Mutating a nanobody against a MoaD/ThiS family protein

A binder at this site had to meet nonpolar side chains and acidic groups lying close together, on a loop and an adjoining helical stretch. Covering nonpolar surface is usually favorable, but burying a carboxylate without a polar partner is costly. The target was a MoaD/ThiS family protein from Trueperella pecoris, and the binder was a nanobody. All structures and binding outcomes described here were computed, not measured.

Target sequence: MISLRFFAAAADAAGTDTATFDLPAGSTLDDLVALIVSSHAGVAEAEAGTTPSSGERLAHVLGLCSFLVNGKHAERSAVVPEGAAVDVLPPFAGG

Starting nanobody: QVQLQESGGGLVQPGGSLRLSCAASGTGFLSKFMGWYRQAPGKERELVASILPSGRTLYAESVEGRFTISRDNVKNTLYLQMNSLKPEDTAMYYCRDYVRDSWGQGTQVTVSS

The two are predicted to dock like this:
């Protein structure tokens, strides 16, 4: 079970500050990001009044973010340990 | 509405082979993030194999080299090829879609002489 915290623009794009996902051992942050985006698009499409483009926007925002795994900065290719806490941090720049 | 349905289980002798299938029913499609789990009597459900969004596959140590997960996008079907079966592989096998957080009802595999 992986716990996520989304900050600032990442939370806005995700529509939530927190989420949990179950990830098989050996999965990377790239796999987790794909799961986040796919689950968001599926949930958004099932709910009335949401647009299909919200998944594309979330994918774009997450592509600009950096990630902490258990408080340590990690690249998208890093394996996510079982039970990890992942923080999703958008860039600080205004542009 | 997407429902997952497993098939291909049965009774097989040690050393034998089985291929499990998991299909999406209705109008849905399997996601890119799928897995197989198993549960033996009195034990917790455990991961057997996963196919990740990248196409990479992961296996439990107990089955690596003997089991192969694969998918056929044309048939919209997930497979688990199980070779060199052992009595310890006896369990109910479940298909999982990680994206939808959904499970099939299971198919029984029994390895016994």
């Amino acid at each position: 079970m992986i716990s996520l915290r989304f900050f600032a623009a990442a939370a806005d794009a995700a529509g939530t500050d927190t989420a949990t996902f179950d990830l098989p051992a050996g999965s990377t942050l790239d796999d987790l990001v794909a799961l986040i985006v796919s689950s968001h698009a599926g949930v958004a499409e099932a709910e009335a009044g949401t647009t299909p483009s919200s998944g594309e926007r979330l994918a774009h925002v997450l592509g600009l973010c950096s990630f902490l795994v258990n408080g340590k900065h990690a690249e998208r290719s890093a394996v996510v340990p079982e039970g990890a806490a992942v923080d999703v941090l958008p860039p600080f720049a205004g542009g | 509405q997407v429902q997952l349905q497993e098939s291909g289980g049965g009774l097989v002798q040690p050393g034998g082979s089985l291929r499990l299938s998991c299909a999406a029913s209705g109008t849905g499609f399997l996601s890119k993030f799928m897995g197989w789990y198993r549960q033996a009597p009195g034990k917790e459900r455990e991961l057997v194999a996963s196919i990740l969004p990248s196409g990479r596959t992961l296996y439990a140590e107990s089955v690596e080299g003997r089991f192969t997960i694969s998918r056929d996008n044309v048939k919209n079907t997930l497979y688990l090829q199980m070779n060199s079966l052992k009595p310890e592989d006896t369990a109910m096998y479940y298909c999982r879609d990680y994206v939808r957080d959904s499970w099939g009802q299971g198919t029984q595999v029994t390895v016994s002489s």

Residues are numbered sequentially along each chain, not by an antibody scheme. In the starting model, the binder's CDR2 and framework Leu47 lay against the target loop around Pro24, with CDR2 also reaching target Asp31. Phe33 of CDR1 lay between loop and helix, and CDR3 extended from target Asp22 to Ser39. Each design was made from, and compared with, the best so far, called the working design. All mutations were in the binder.

Bearing glutamine in place of Arg56 and histidine in place of Arg96, the first design was predicted to bind less strongly. Arg56 had formed a salt bridge with target Asp31 and a hydrogen bond to the Gly26 backbone, whereas glutamine made no lasting contact. His96 hydrogen-bonded to target Asp22 but lacked arginine's salt bridge. Removing positive charge opposite these carboxylates probably caused the loss, and neither mutation was kept.

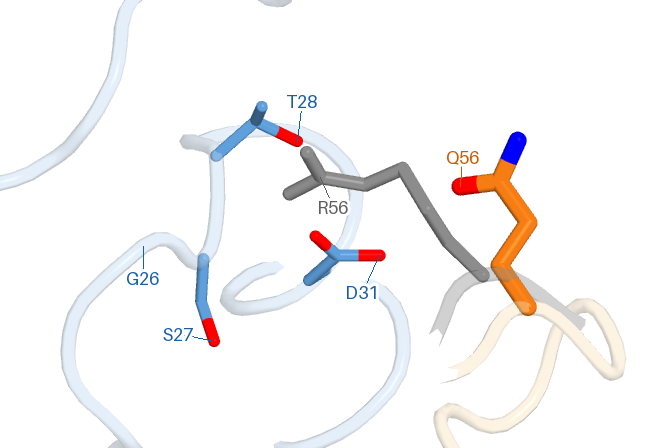
Glutamine in place of Arg56 near target Gly26 and Asp31, with the old side chain gray, the new one orange and target residues blue. These views use one predicted model apiece and draw its polar contacts as dashes; only those that persist from model to model count as bonds in the text.

For leucine in place of Arg56, tyrosine in place of Leu58 and lysine in place of Tyr98, the prediction was much worse binding. No reliable binding geometry emerged. Leucine could not reproduce the polar bonds of Arg56, and the other mutations altered residues resting on target Pro24, so several causes were plausible.

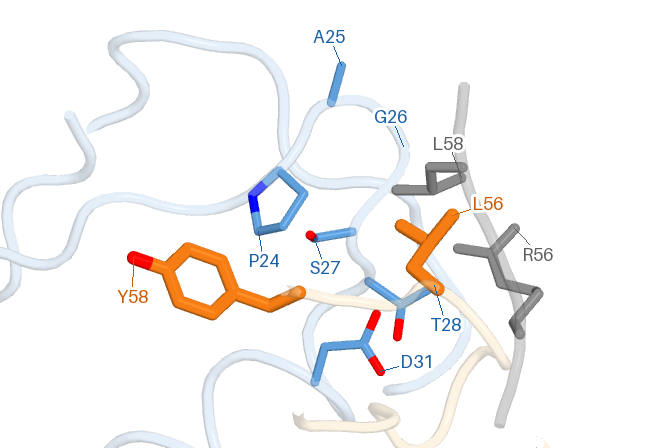
Leucine in place of Arg56 and tyrosine in place of Leu58, near target Pro24, Gly26 and Asp31.

The computed result for tyrosine in place of Leu52, aspartate in place of Leu58 and isoleucine in place of Val99 was a large loss. The complex could not be modelled with confidence. Leu58 had covered target Pro24 and Gly26, a surface offering a carboxylate little compensation for lost water, although the aspartate's effect was not isolated.

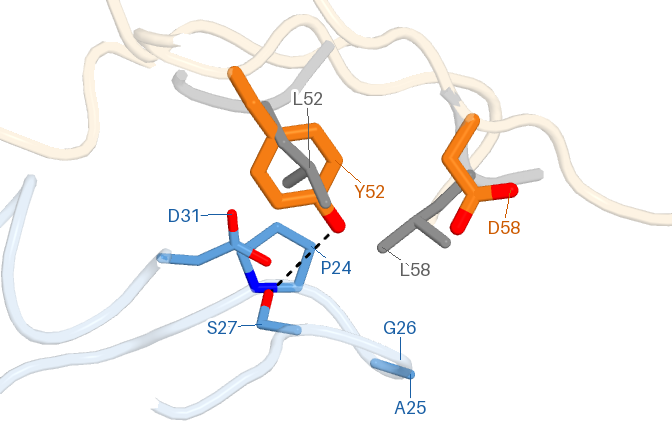
Tyrosine in place of Leu52 and aspartate in place of Leu58, near target Pro24, Gly26 and Asp31.

With tyrosine in place of Leu52 and leucine in place of Tyr98, predicted binding deteriorated. Tyr52 kept leucine's contact with target Asp31 and added a hydrogen bond to Ser27, while Leu98 still touched Pro24. However, the binder's Pro53 lost contact with target Asp31, and its Leu58 with Pro24. The new bond may not have repaid the disturbed packing, and the starting nanobody remained the working design.

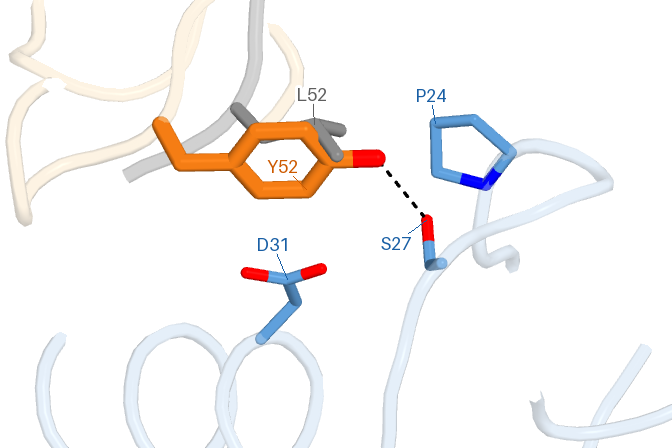
Tyrosine in place of Leu52, with target Pro24, Ser27 and Asp31.

Carrying alanine in place of Ser50 and lysine in place of Arg96, the binder was predicted to bind more strongly. Alanine lay against target Pro24 as serine had, and lysine preserved the salt bridge to Asp22. The binder's Tyr98 gained contact with target Asp22, although its Asp101 also came near that like charge and its Pro53 left Asp31. Removing a hydroxyl beside the nonpolar proline ring may have helped, but neither mutation was tested alone. Both entered the working design.

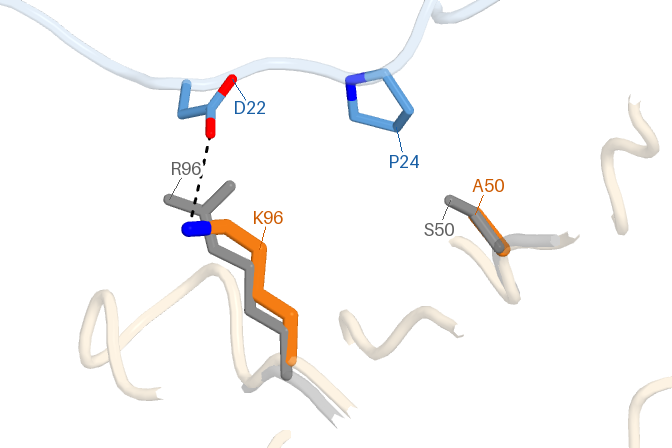
Lysine in place of Arg96 and alanine in place of Ser50, with target Asp22 and Pro24.

For serine in place of Ala50, glycine in place of Leu58 and arginine in place of Lys96, the expectation was far worse binding. No dependable complex was obtained. This sequence differed from the starting nanobody, which did have a defined interface, only by Gly58. That suggested a need for a side chain there to cover target Pro24 and Gly26.

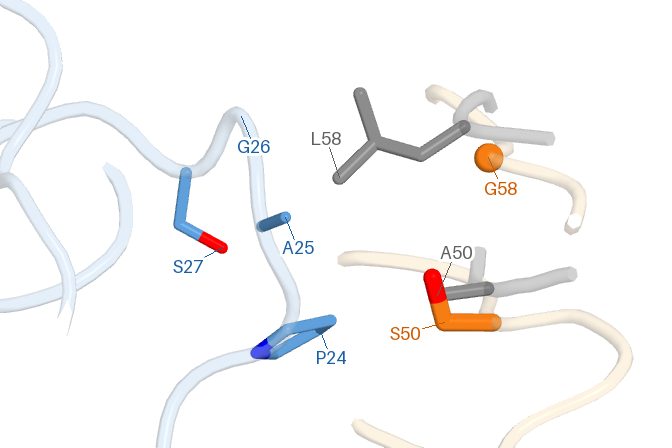
Glycine in place of Leu58 and serine in place of Ala50, near target Pro24 and Gly26.

The prediction for threonine in place of Ser54 and phenylalanine in place of Leu58 was a large loss. Phenylalanine extended leucine's coverage of target Pro24 and Gly26 to Ser27, but threonine found no steady partner, where serine had grazed Asp31. Across the interface, the binder's Val99 lost its contact with target Leu35 and its backbone hydrogen bond to Ser39. The larger ring may have been accommodated at the expense of the helix contacts. The design was set aside.

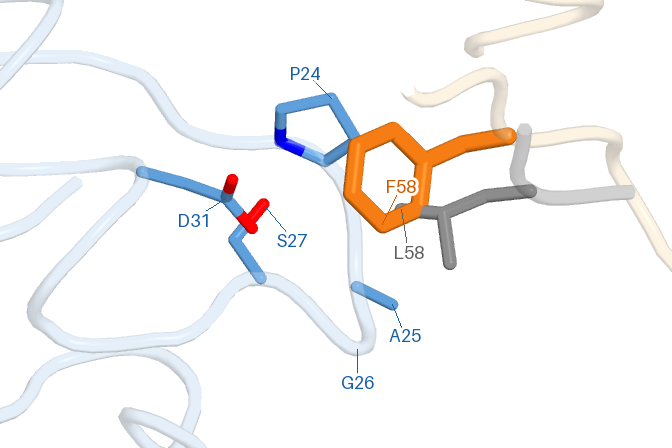
Phenylalanine in place of Leu58, with target Pro24, Gly26 and Ser27.

With glycine in place of Pro53, threonine in place of Ser54 and phenylalanine in place of Leu58, predicted binding improved. Glycine gave up proline's contact with target Ala34, but Thr54 now lay against Asp31 and hydrogen-bonded to it, while Phe58 again covered Pro24, Gly26 and Ser27. The binder's Phe33 shifted from target Leu23 and Pro24 toward Ala34 and Ser38, and its Leu52 reached Leu23. Lys96 lost its packing against target Asp22 but kept the salt bridge.

Only Gly53 distinguished this design from the preceding one, so it made the difference in this background. Proline restricts the backbone, and glycine probably freed CDR2 to seat both new side chains. All three mutations joined the working design.

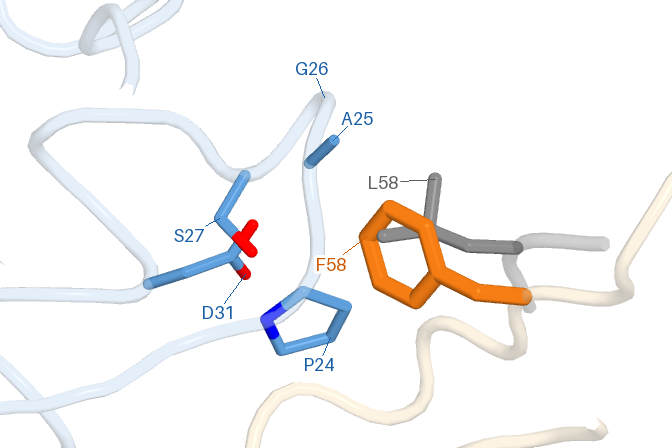
Phenylalanine in place of Leu58, beside target Pro24, Gly26, Ser27 and Asp31.

Bearing tyrosine in place of Phe33 and leucine in place of Tyr98, the binder was predicted to bind much less strongly. Its position on the target was uncertain. Phe33 had rested on target Ala34, Leu35 and Ser38, and Tyr98 on Asp22, Leu23 and Pro24. An added hydroxyl at the former patch or a missing ring at the latter could have been responsible.

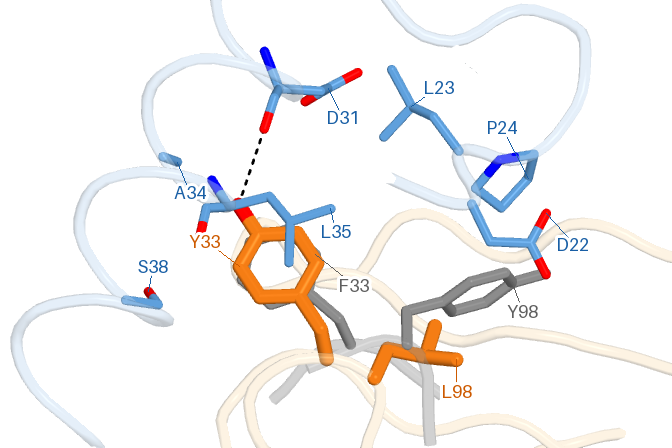
Tyrosine in place of Phe33 and leucine in place of Tyr98, near target Asp22, Pro24, Ala34 and Leu35.

For tyrosine in place of Phe33, aspartate in place of Phe58 and leucine in place of Tyr98, the forecast was much worse binding. The geometry was again unresolved. Aspartate removed the ring covering target Pro24, but the other two mutations had already fared badly without it, so little was learned about position 58.

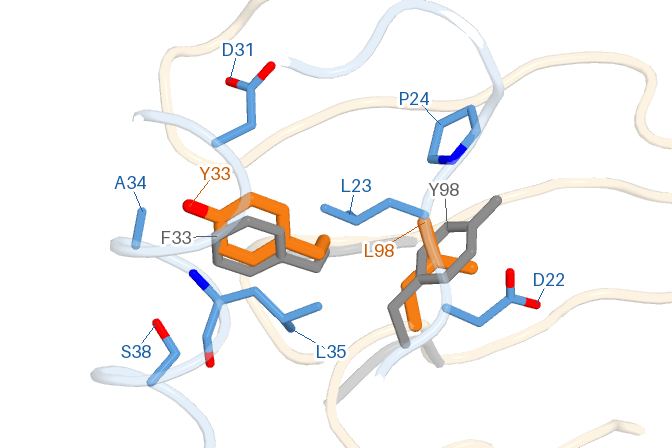
Tyrosine in place of Phe33 and leucine in place of Tyr98, laid onto the working design's pose near target Pro24 and Leu35.

The computed outcome for histidine in place of Leu52 and asparagine in place of Arg56 was a large loss. No credible complex was found. Histidine introduced polarity where leucine had met target Leu23 and Pro24, and the short, neutral asparagine could not replace the salt bridge to Asp31. Either could have contributed.

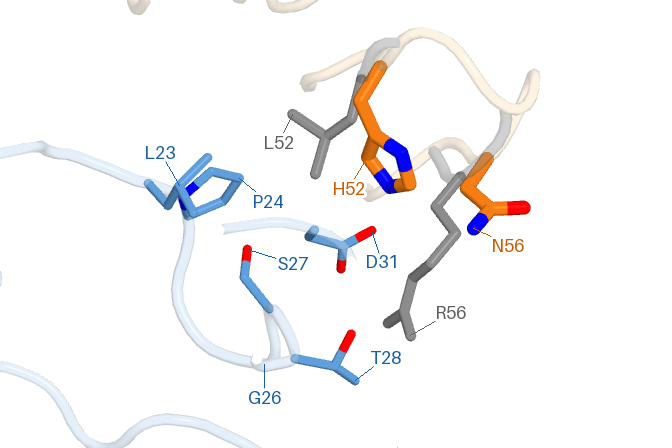
Histidine in place of Leu52 and asparagine in place of Arg56, laid onto the working design's pose near target Leu23, Gly26 and Asp31.

With tyrosine in place of each of Phe33, Thr54 and Phe58, predicted binding deteriorated sharply. The binder had no well-defined placement. Both phenylalanines gained hydroxyls needing partners, and a bulky ring replaced the threonine bonded to target Asp31, so crowding or poorly satisfied polar groups were possible causes.

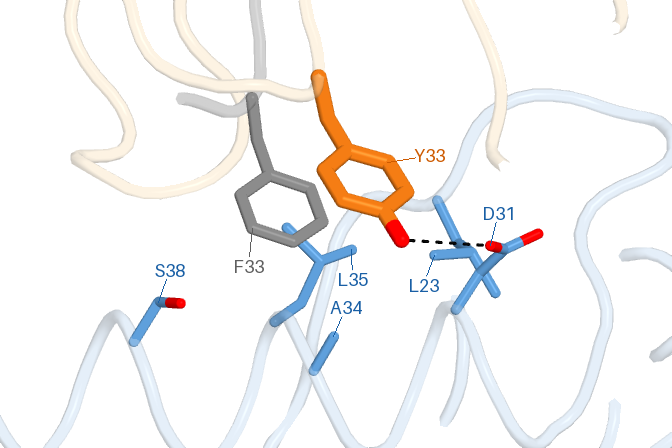
Tyrosine in place of Phe33, near target Ala34, Leu35 and Ser38.

Carrying leucine in place of Phe33, tyrosine in place of Phe58 and glycine in place of Tyr98, the binder was expected to bind far less strongly. No trustworthy model resulted. The design removed aromatic rings from both the target helix and the loop around Leu23, which probably sacrificed substantial packing.

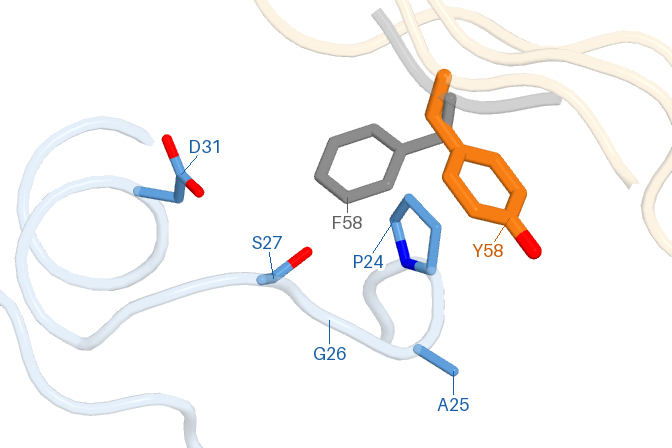
Tyrosine in place of Phe58, laid onto the working design's pose near target Pro24, Gly26 and Ser27.

For tyrosine in place of Phe58 and histidine in place of Tyr98, the prediction was much worse binding. Although both positions stayed aromatic, the complex could not be placed reliably. Both residues had bordered target Pro24, and more polar rings may have suited it poorly. Every design containing Tyr58 had fared badly, but always alongside other mutations.

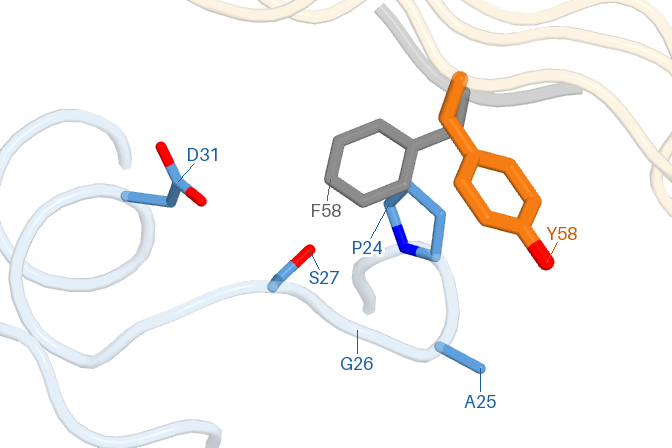
Tyrosine in place of Phe58, superimposed on the working design's pose beside target Pro24 and Gly26.

The modelled effect of serine in place of Thr54, methionine in place of Phe58 and phenylalanine in place of Tyr98 was a large loss. Serine did not sustain threonine's hydrogen bond to target Asp31, and methionine covered Pro24 and Gly26 but missed Ser27. The binder's Leu52 also lost target Leu23. Phe98 retained tyrosine's contacts, which pointed tentatively to a loosened CDR2.

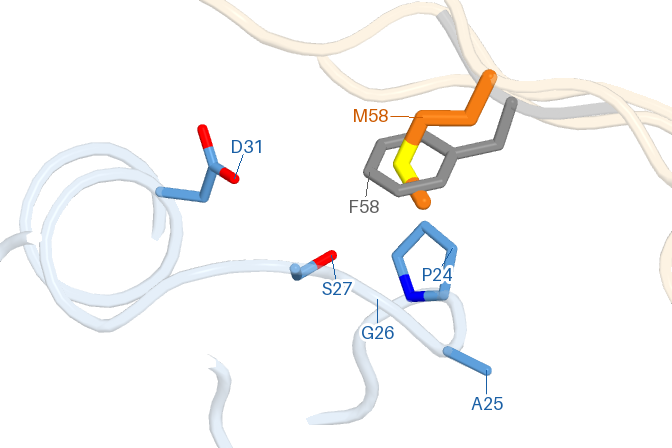
Methionine in place of Phe58, with target Pro24, Gly26 and Ser27.

With leucine in place of Ala50 and lysine in place of Arg56, predicted binding fell steeply. No convincing arrangement was obtained. Leucine may have been too large for alanine's place against target Pro24. Lysine kept the charge but lacked the broad guanidinium group of arginine, which had engaged both target Asp31 and Gly26.

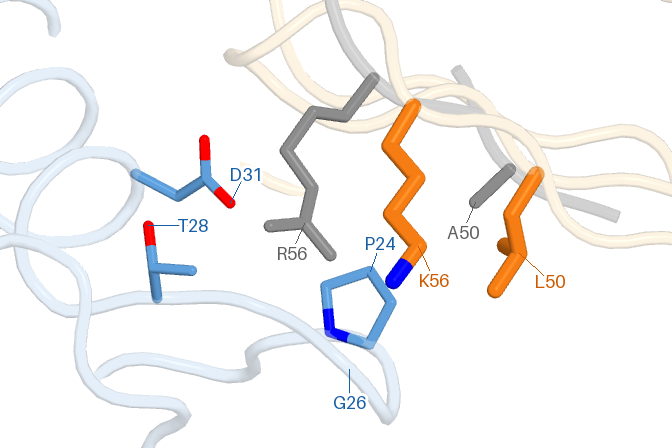
Lysine in place of Arg56 and leucine in place of Ala50, near target Pro24, Gly26 and Asp31.

Bearing serine in place of Ala50, aspartate in place of Thr54 and leucine in place of Phe58, the binder was predicted to bind much less strongly. Ser50 still touched target Pro24, but Asp54 set a negative charge beside Asp31 where threonine had made a hydrogen bond. Leu58 reached only target Gly26, and Arg56 lost its bond to that backbone. The binder's Leu52 and Tyr98 both left target Leu23, although Lys96 regained packing on Asp22. Repulsion and reduced loop coverage were the likely causes.

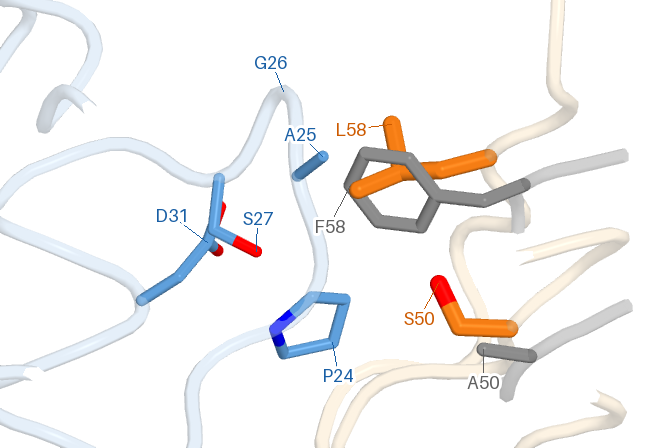
Leucine in place of Phe58 and serine in place of Ala50, with target Pro24, Gly26 and Ser27.

For aspartate in place of Leu52 and isoleucine in place of Tyr98, the expectation was far worse binding. The binding geometry remained undetermined. Aspartate would have faced nonpolar Leu23 and Pro24 and acidic Asp31 on the target, while isoleucine lacked the flat ring that had spanned Asp22 to Pro24.

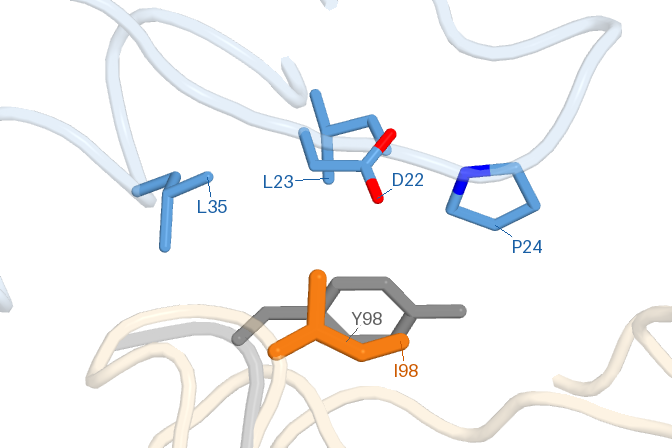
Isoleucine in place of Tyr98, laid onto the working design's pose near target Asp22, Leu23 and Pro24.

The computed result for tyrosine in place of Phe33, methionine in place of Phe58 and glutamate in place of Val99 was a large loss. Tyr33 hydrogen-bonded to the backbone of target Leu35 but lost Ser38, and Glu99 hydrogen-bonded to Ser38 but lost Ser39. Met58 again missed target Ser27, and the binder's Leu52 again lost Leu23. The new hydrogen bonds apparently did not offset the lost packing and the charge placed beside target Leu35.

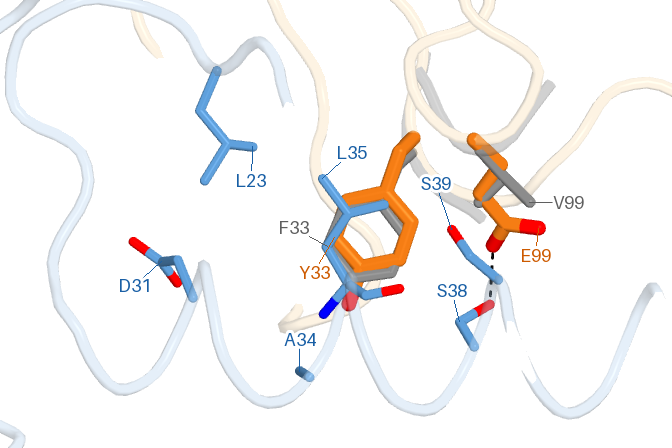
Tyrosine in place of Phe33 and glutamate in place of Val99, with target Ala34, Leu35, Ser38 and Ser39.

The best design overall was therefore the eighth, carrying Ala50, Gly53, Thr54, Phe58 and Lys96. It was predicted to bind far better than the starting nanobody, although confidence in its modelled interface was only moderate.

Final nanobody: QVQLQESGGGLVQPGGSLRLSCAASGTGFLSKFMGWYRQAPGKERELVAAILGTGRTFYAESVEGRFTISRDNVKNTLYLQMNSLKPEDTAMYYCKDYVRDSWGQGTQVTVSS

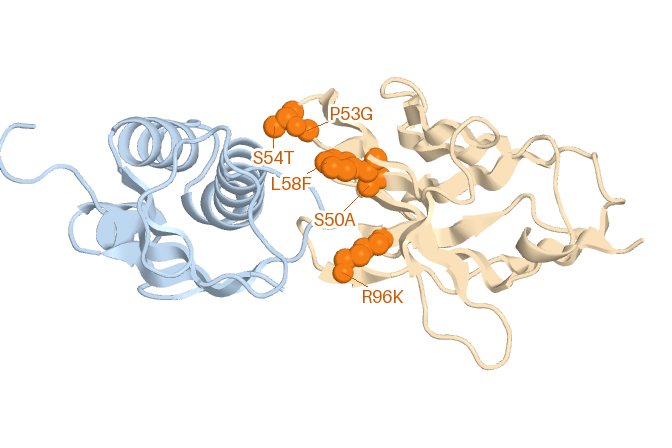
The whole final complex, with the target pale blue, the binder pale orange and side chains that differ from the start as orange spheres.

The predictions favored a largely nonpolar enclosure for target Pro24, built from the binder's Leu47, a small Ala50, Leu52, and the rings of Phe58 and Tyr98. On the target helix, they favored the binder's Phe33 and Val99 around Leu35. The target's carboxylates were best served by complementary partners, with Lys96 opposite Asp22, and Arg56 and Thr54 opposite Asp31. Thr54 and Phe58 were favored together only with the flexible Gly53.

The predictions disfavored designs that replaced Arg56, placed acidic residues at binder positions 52, 54, 58 or 99, added hydroxyls to Phe33 or Phe58, or replaced Tyr98. Because the mutations came in groups, these were patterns rather than individual verdicts. Overall, the models favored close packing on loop and helix with both aspartates paired, and extra hydrogen bonds did not appear to compensate when that packing was lost.